# An antibody Fv against a plasmid maintenance system killer protein

The target was a plasmid maintenance system killer protein from the Terrabacteria group, or possibly one domain of it. The binder was an antibody Fv made of heavy-chain (HC) and light-chain (LC) variable domains.

Target sequence: MAFERQAYKRLDILEAAPNKEALMQLPSNRFEALSGDRKGQYSIRINNKWRICFNWPDDSPTPFNIEIVDYH

Starting design: VH: QVHLVQSGAEVKEPGSSVTVSCKASGGSLRDYSFSWVRQAPGQGLEWMGGILPLIGYRTSAQRFQGRVTFTADESTTTVYMDLSSLRSDDTAVYYCARGRIQKESPKVFKLGNILDSWGQGTLVTVSS VL: EIVMTQSPATLSLSSGERATLSCRASRSIRNMLAWYQQKPGQAPRLLIYDASKRATGFSARFAGSGSGTEFTLTISSLQSEDSAIYYCQQHFSLFRQTFGQGTKVEIK

Structure prediction before any mutation:
């Protein structure tokens, strides 16, 4: 229940964002450029355990490869 | 064989509402994303929106915003589309369709929307 | 919104001919394009996904290709049962999905 509501809220924020810079401007997103096996991807946090990960290169109008990931 | 079975055809008055049900087989609704696509007589496919039952996330195409609602009932493995304020140009066949959420690992759920299974369609006729 | 445009509107060919259907996206969708086949009175049926991967139950006569903004569906030897309307669909955006307007394939 709490996870579902938190994930919904974060997906709404992702859907509404005009670009990845808008995601950076909201501190609760804890926007992060990822490294290692996920280099080139970004994340925003659902909670302390779960993130939404995605690709959003400068030439893309929207994020893609959207995943819900347990980063714990 | 068809894994999505939709409710029967309906005839509606303008200004009324309709609910189309889509009963899914093959496990929990949480394994899938569901989309609703309509097709007016002689016309193409129009995506209306959908639902991710795993997290209850709903989205709709802008033109239906404010008059369409998508819901899911895990206990009956059924998803629903509710369309209100019906007009004659809402006369169409309404399809539910689903795509499997890809579990890359126990910790990674890839959200996607390749519509690999479709219901048989439900004709909704709005009298003129 | 990513607009999907198909051409031609109608393709009339003889049995055995090669059919070539085009789909263009208004912005890059990488390889995230699906094709659906719809026969009269039936629901659409997934034919191709990820631009070139053929769905179960379709003959190797169906081939998809392309990336970015330009995509093609080819039917290498047209059969009577291939008479249908074919729709492309971008599955690039989880939040806003769009279909092309369709290409009707008919046998002369």

The site combined a helical face running from Phe3 to Glu15, a strand surface formed by Trp50 and Glu67 to Asp70, and a loop bearing Asp59, Pro61, Thr62, Phe64 and Ile66. At the start, the first two HC binding loops met the helical face, CDR-H3 ran alongside the strand, and the LC covered the loop and reached toward Glu15.

All structures and binding effects described here came from computation rather than measurement. Each candidate was built on the best design so far, called the current lead, and compared with it. Binder residues carry HC or LC and are numbered sequentially along each chain, not by an antibody scheme; residues without a prefix belong to the target.

## HC valine 108 to isoleucine

HC Val108, in CDR-H3, rested against Glu67 and Val69 on the target strand. Binding computed for the isoleucine candidate was essentially unaltered. The longer side chain touched the same residues, so its extra carbon apparently found nothing new to cover. The starting design remained the lead.

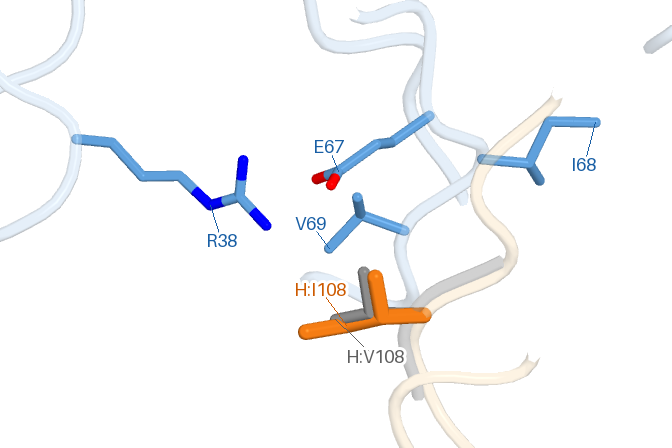
HC valine 108 to isoleucine beside Glu67, Ile68 and Val69, with the old side chain in gray, the new one in orange and target residues in blue. In every panel, a dashed line is a polar contact in that particular model; only those that persist from model to model count as bonds in the text.

## HC leucine 111 to lysine

HC Leu111, also in CDR-H3, formed a backbone hydrogen bond with Ile66 and packed against Ile66 and Ile68. With lysine in its place, the binder was predicted to fall far short of the current lead. No reliable bound arrangement emerged, so new contacts could not be assigned. A charged amine between two isoleucines would probably lose its water without gaining a partner. Leucine was retained.

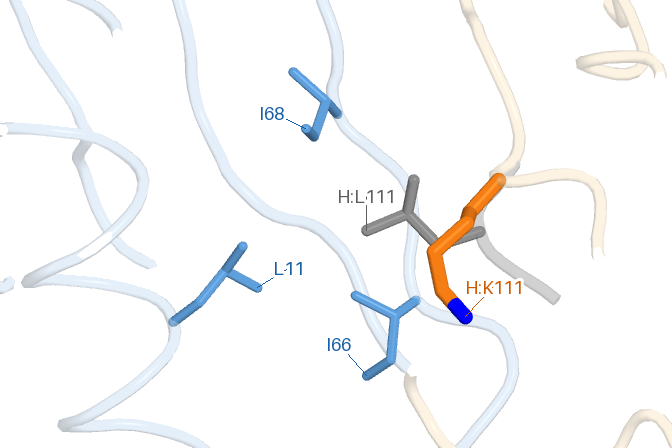
HC leucine 111 to lysine near Leu11, Ile66 and Ile68.

## HC isoleucine 55 to valine

HC Ile55, in CDR-H2, lay against Ala7 and Leu11 on the helical face. Shortening it to valine amounted to an upgrade in predicted binding. HC Val55 kept Ala7 and exchanged Leu11 for Phe3, which suggested that the smaller branched side chain settled more comfortably against the helix. This candidate became the lead.

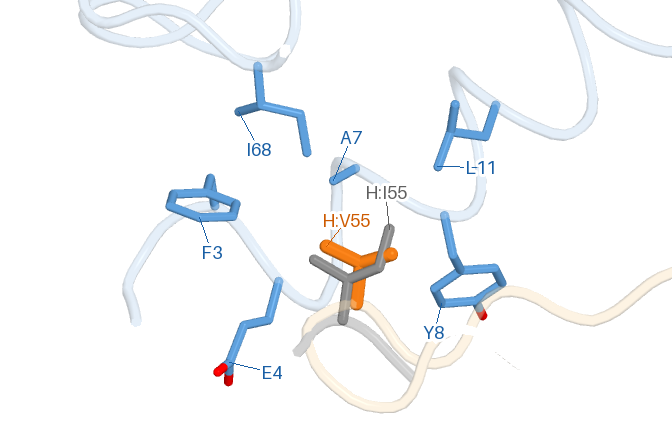
HC isoleucine 55 to valine among Phe3, Ala7, Tyr8 and Leu11.

## HC arginine 100 to proline and HC phenylalanine 109 to arginine

Both positions lay in CDR-H3. HC Arg100 had no persistent target contact, whereas HC Phe109 packed against Trp50 and made a backbone hydrogen bond with Ile68. The pair rendered the modelled binder neither more nor less potent.

HC Pro100 likewise made no lasting contact, and HC Arg109 lost Trp50 but kept the backbone bond. The main-chain pairing may have mattered more than the ring, although the two substitutions could have offset each other. Neither was kept.

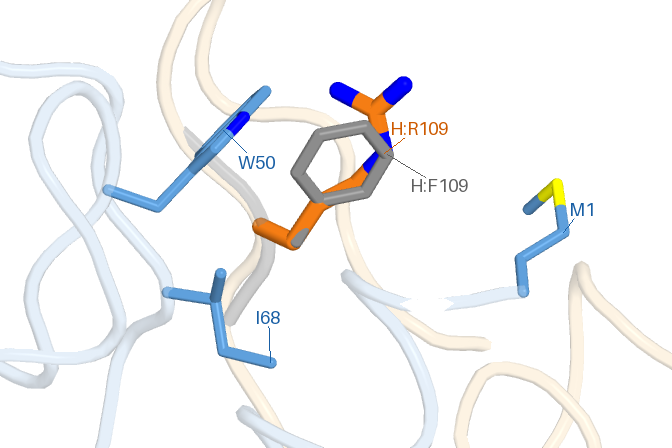
HC phenylalanine 109 to arginine near Trp50 and Ile68.

## LC phenylalanine 92 to leucine

LC Phe92, in CDR-L3, packed against Phe64 in the target loop. The predicted affinity of the leucine candidate was an improvement over the current lead.

LC Leu92 touched Pro61 and Thr62 as well as Phe64. Nearby, LC Arg30 gained a salt bridge with Asp59, while HC Leu111 lost its contact with Ile68. Replacing the rigid ring with a smaller aliphatic group probably let the LC fit the loop more closely. The substitution was carried forward.

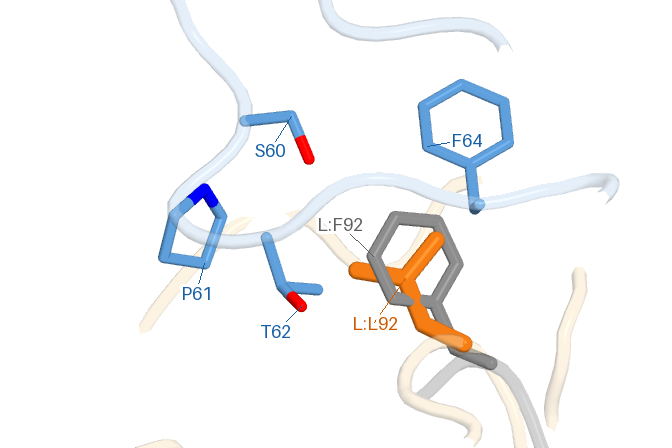
LC phenylalanine 92 to leucine beside Pro61, Thr62 and Phe64.

## HC tyrosine 57 to valine and HC leucine 111 to histidine

In the current lead, HC Tyr57 of CDR-H2 lay across Tyr8, Leu11 and Asp12 and hydrogen-bonded to Glu15. HC Leu111 held Ile66 through both backbone and side chain. Computed binding for the double substitution was far weaker, and the complex could not be modelled with confidence.

Valine may have been too short to span the helix, and histidine too polar for Ile66. The latter would agree with the HC Lys111 result, but the loss could not be assigned to either change. Both were discarded.

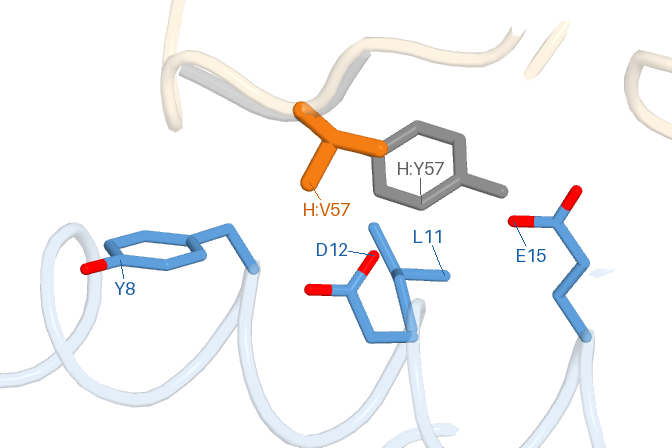
HC tyrosine 57 to valine, laid onto the earlier design's pose, with Tyr8, Leu11, Asp12 and Glu15.

## LC phenylalanine 95 to leucine

LC Phe95, in CDR-L3, had begun against Leu11, Leu14, Glu15 and Ile66, but in the current lead it only grazed Glu15. With leucine there, the binder was expected to underperform the lead.

LC Leu95 made no sustained target contact. HC Tyr57 and HC Thr59 lost hydrogen bonds to Glu15, and LC Leu92 lost Thr62, although HC Leu111 regained Ile68 and LC Leu94 reached Glu15. The ring may therefore have supported its neighbours more than its own contacts implied. Phenylalanine stayed.

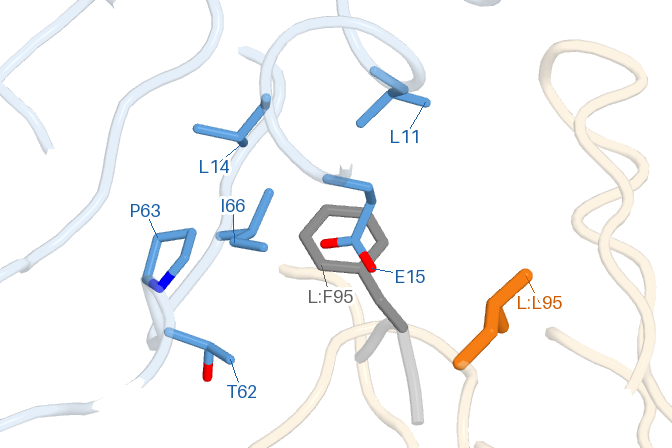
LC phenylalanine 95 to leucine near Leu11, Leu14, Glu15 and Ile66.

## HC phenylalanine 109 to valine and LC arginine 30 to isoleucine

HC Phe109 contacted Trp50 and the backbone of Ile68, while LC Arg30, in CDR-L1, paired with Asp59 and leaned on Phe64. Together the substitutions were a downgrade in predicted binding.

HC Val109 kept only the backbone bond, and LC Ile30 only the Phe64 contact. Because an earlier candidate had given up Trp50 without evident cost, the missing salt bridge was a plausible cause, though neither change was tested alone. The lead was unchanged.

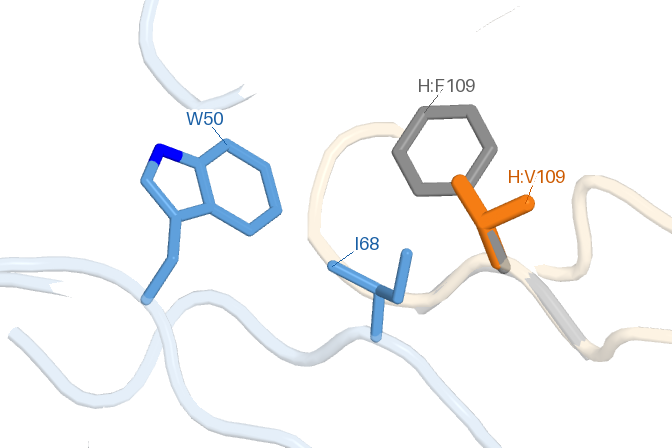
HC phenylalanine 109 to valine near Trp50 and Ile68.

## HC arginine 30 to tryptophan and LC leucine 94 to phenylalanine

HC Arg30, in CDR-H1, formed a salt bridge with Glu4, and LC Leu94, in CDR-L3, packed against Ile66. The two aromatic replacements left predicted potency about where it had been.

HC Trp30 gave up the salt bridge and lay against Met1. LC Phe94 only brushed Ile66, while LC Phe95 picked up Leu11. Gains and losses may have cancelled, and the pair was not adopted.

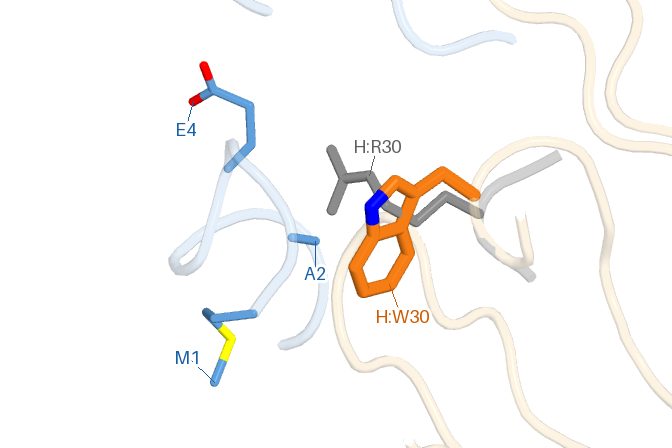
HC arginine 30 to tryptophan near Met1, Ala2 and Glu4.

## HC lysine 107 to histidine

HC Lys107, in CDR-H3, rested on Asp70 and shared a backbone hydrogen bond with it. The affinity predicted with histidine showed no real departure from the current lead. HC His107 preserved both interactions and added another hydrogen bond to Asp70, while HC Leu111 touched Ile68 again. The added bond may merely have replaced one to water. Lysine was retained.

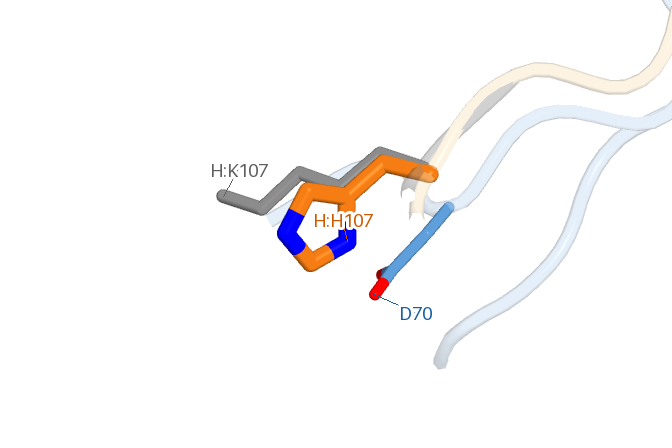
HC lysine 107 to histidine beside Asp70.

## HC tyrosine 57 to lysine

HC Tyr57 covered Tyr8, Leu11 and Asp12, with a hydrogen bond to Glu15. Tighter binding was computed for the lysine candidate.

HC Lys57 kept all of that packing and formed salt bridges with both Asp12 and Glu15. HC Leu111 recovered Ile68, and HC Thr59 lost its bond to Glu15. Lysine appeared to suit both aspects of this surface, laying its methylene chain over the nonpolar part and placing its charge by the acids. The candidate became the new lead.

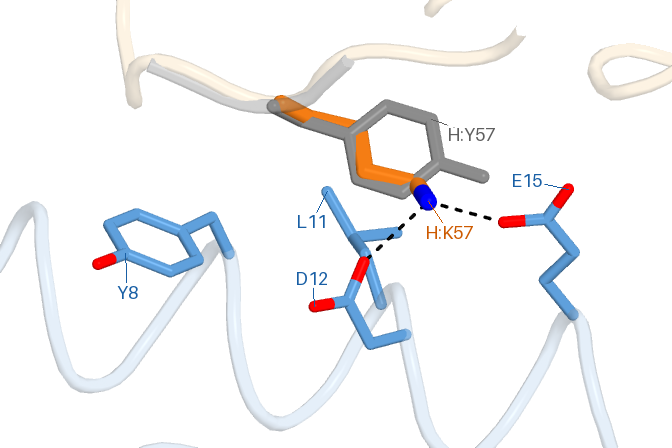
HC tyrosine 57 to lysine against Tyr8, Leu11, Asp12 and Glu15.

## LC leucine 92 to isoleucine

LC Leu92 now sat against Thr62 and Phe64. With isoleucine as the only change, the binder was expected to track the current lead closely. The contacts were the same, suggesting that the loop accepted either branching pattern at this size. Leucine stayed in the lead.

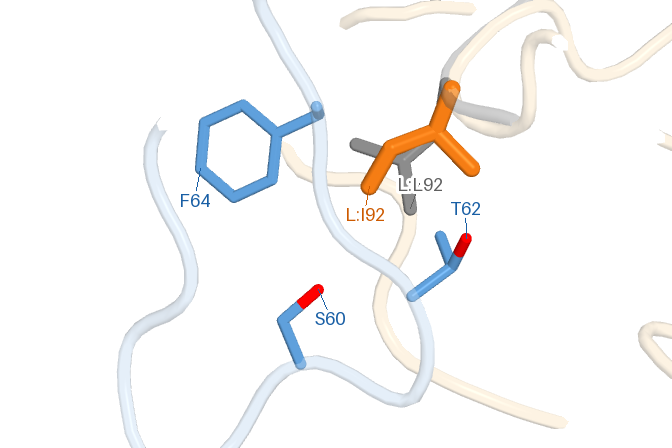
LC leucine 92 to isoleucine near Ser60, Thr62 and Phe64.

## HC glutamate 104 to phenylalanine

HC Glu104, in CDR-H3, held its negative charge close to that of Glu67. Phenylalanine proved a neutral substitution for predicted binding. The ring made only glancing contact with Glu67, and HC Lys110 gained a hydrogen bond to Asn65. Removing the like charge was apparently not enough in itself, and the change was set aside.

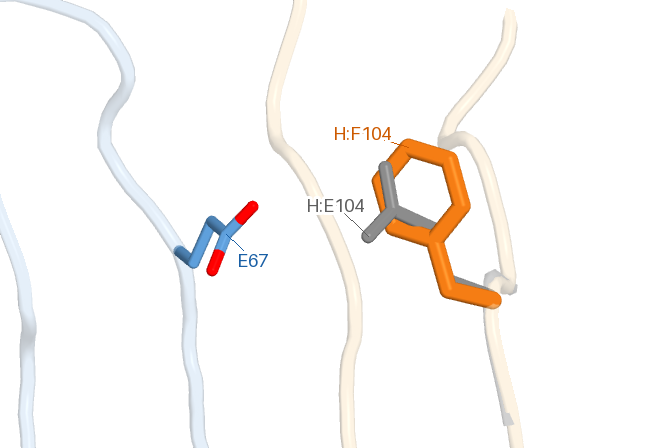
HC glutamate 104 to phenylalanine near Glu67.

## HC arginine 30 to lysine

HC Arg30 was still paired with Glu4 on the helical face. Lysine made the modelled binder neither stronger nor weaker. The salt bridge survived, so either positive group seemed adequate. Arginine was kept.

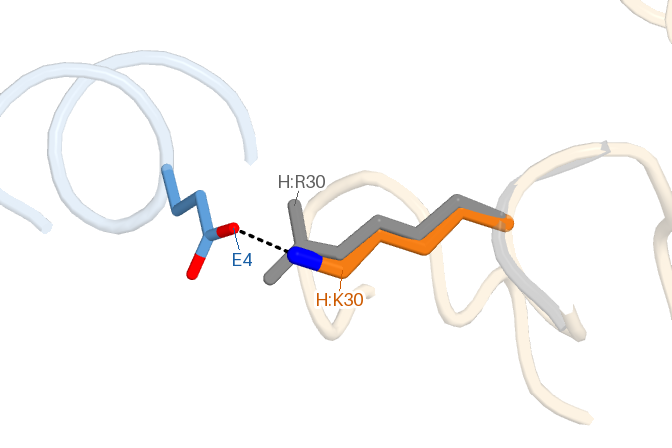
HC arginine 30 to lysine beside Glu4.

## LC serine 93 to asparagine

LC Ser93, in CDR-L3, was in marginal contact with Thr62. Predicted affinity with asparagine stayed level with the current lead. LC Asn93 packed more fully against Thr62, but this modest polar contact probably offered little net benefit. The substitution was not carried forward.

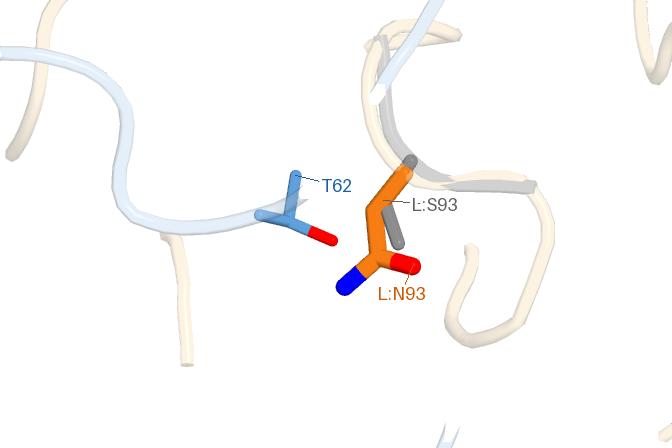
LC serine 93 to asparagine beside Thr62.

## HC glutamate 104 to proline and LC leucine 92 to isoleucine

HC Glu104 faced the like charge of Glu67, and LC Leu92 touched Thr62 and Phe64. The combined candidate was computed to bind more tightly, and both substitutions entered the lead.

HC Pro104 had no stable target contact, and LC Ile92 kept the contacts of leucine. Since LC Ile92 alone had been neutral on the same lead, the gain pointed to the proline, either by itself or in combination. The contacts did not fully explain it, because phenylalanine had also removed the charge without benefit. Proline may additionally have stiffened CDR-H3 in a shape suited to the strand.

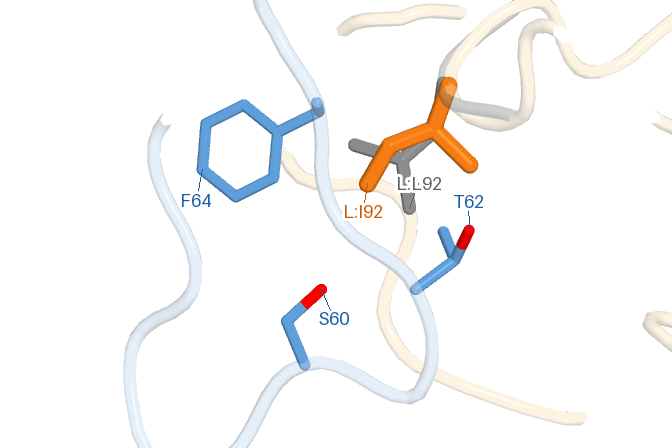
LC leucine 92 to isoleucine with Ser60, Thr62 and Phe64.

## HC arginine 30 to lysine, revisited

In the updated lead, HC Arg30 retained its salt bridge with Glu4. With lysine there, the binder was predicted to keep pace with that lead. HC Lys30 again paired with Glu4, supporting the view that the two cations were interchangeable here. Arginine remained.

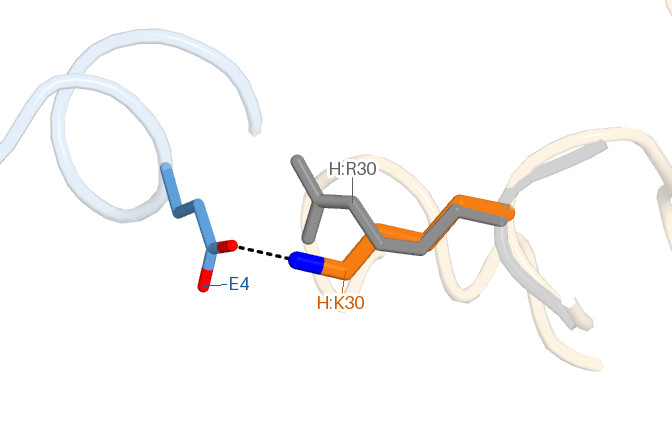
HC arginine 30 to lysine with Glu4.

## HC phenylalanine 109 to tryptophan

HC Phe109 lay against Trp50, with its backbone bonded to Ile68. Enlarging the ring to tryptophan was neutral for predicted binding. HC Trp109 kept both interactions and added packing against Phe3 and Ile68. As with arginine, a different side chain brought little change, so the wider contact apparently added little to the backbone pairing. Phenylalanine was retained.

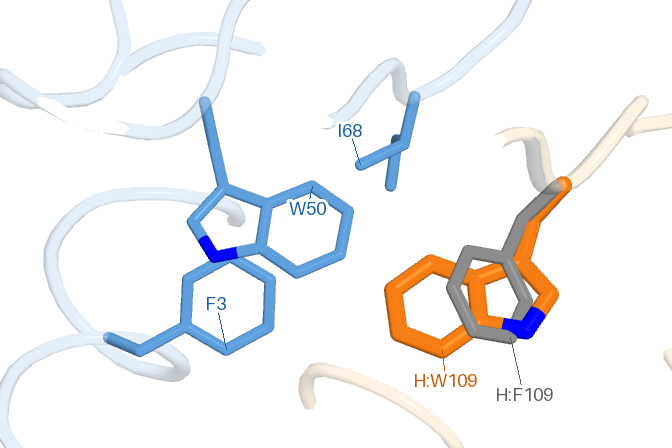
HC phenylalanine 109 to tryptophan among Phe3, Trp50 and Ile68.

## The final design

The best design overall differed from the start by HC isoleucine 55 to valine, HC tyrosine 57 to lysine, HC glutamate 104 to proline and LC phenylalanine 92 to isoleucine. It was predicted to bind far better than the starting design, and its interface was modelled with confidence.

Final design: VH: QVHLVQSGAEVKEPGSSVTVSCKASGGSLRDYSFSWVRQAPGQGLEWMGGILPLVGKRTSAQRFQGRVTFTADESTTTVYMDLSSLRSDDTAVYYCARGRIQKPSPKVFKLGNILDSWGQGTLVTVSS VL: EIVMTQSPATLSLSSGERATLSCRASRSIRNMLAWYQQKPGQAPRLLIYDASKRATGFSARFAGSGSGTEFTLTISSLQSEDSAIYYCQQHISLFRQTFGQGTKVEIK

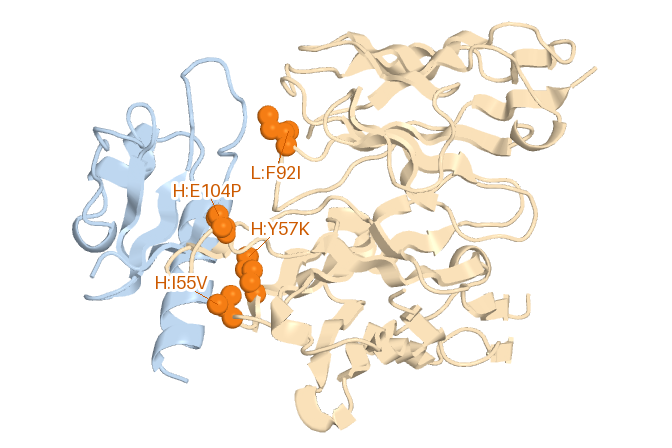
The whole final complex, with the target in pale blue, the binder in pale orange and side chains that differ from the start as orange spheres.

## What the predictions favored at this site

Along the strand, the predictions favored a CDR-H3 whose backbone paired with Asp70, Ile68 and Ile66 through HC positions 107, 109 and 111. Side chains at HC 107 to 109 had some latitude, whereas HC 111 did best as a nonpolar leucine against Ile66 and Ile68. Proline at HC 104, adopted with LC Ile92, was preferred to glutamate.

On the helical face, they favored a small valine at HC 55 against Phe3 and Ala7, and a long, positive lysine at HC 57 reaching Asp12 and Glu15. Either arginine or lysine at HC 30 served Glu4. On the LC side, the preferred residues were leucine or isoleucine at LC 92 against Thr62 and Phe64, and phenylalanine at LC 95, which finished against Leu14, Glu15 and Ile66. LC Arg30 and LC Arg96 completed the modelled interface with salt bridges to Asp59 and Glu15.

The predictions argued against a charge at HC 111 and against shrinking LC Phe95. They also disfavored HC Val57 combined with HC His111, and HC Val109 combined with LC Ile30. Extra bulk or an extra contact did not by itself improve predicted binding; the gains came with side chains whose size, charge or rigidity appeared to suit their place.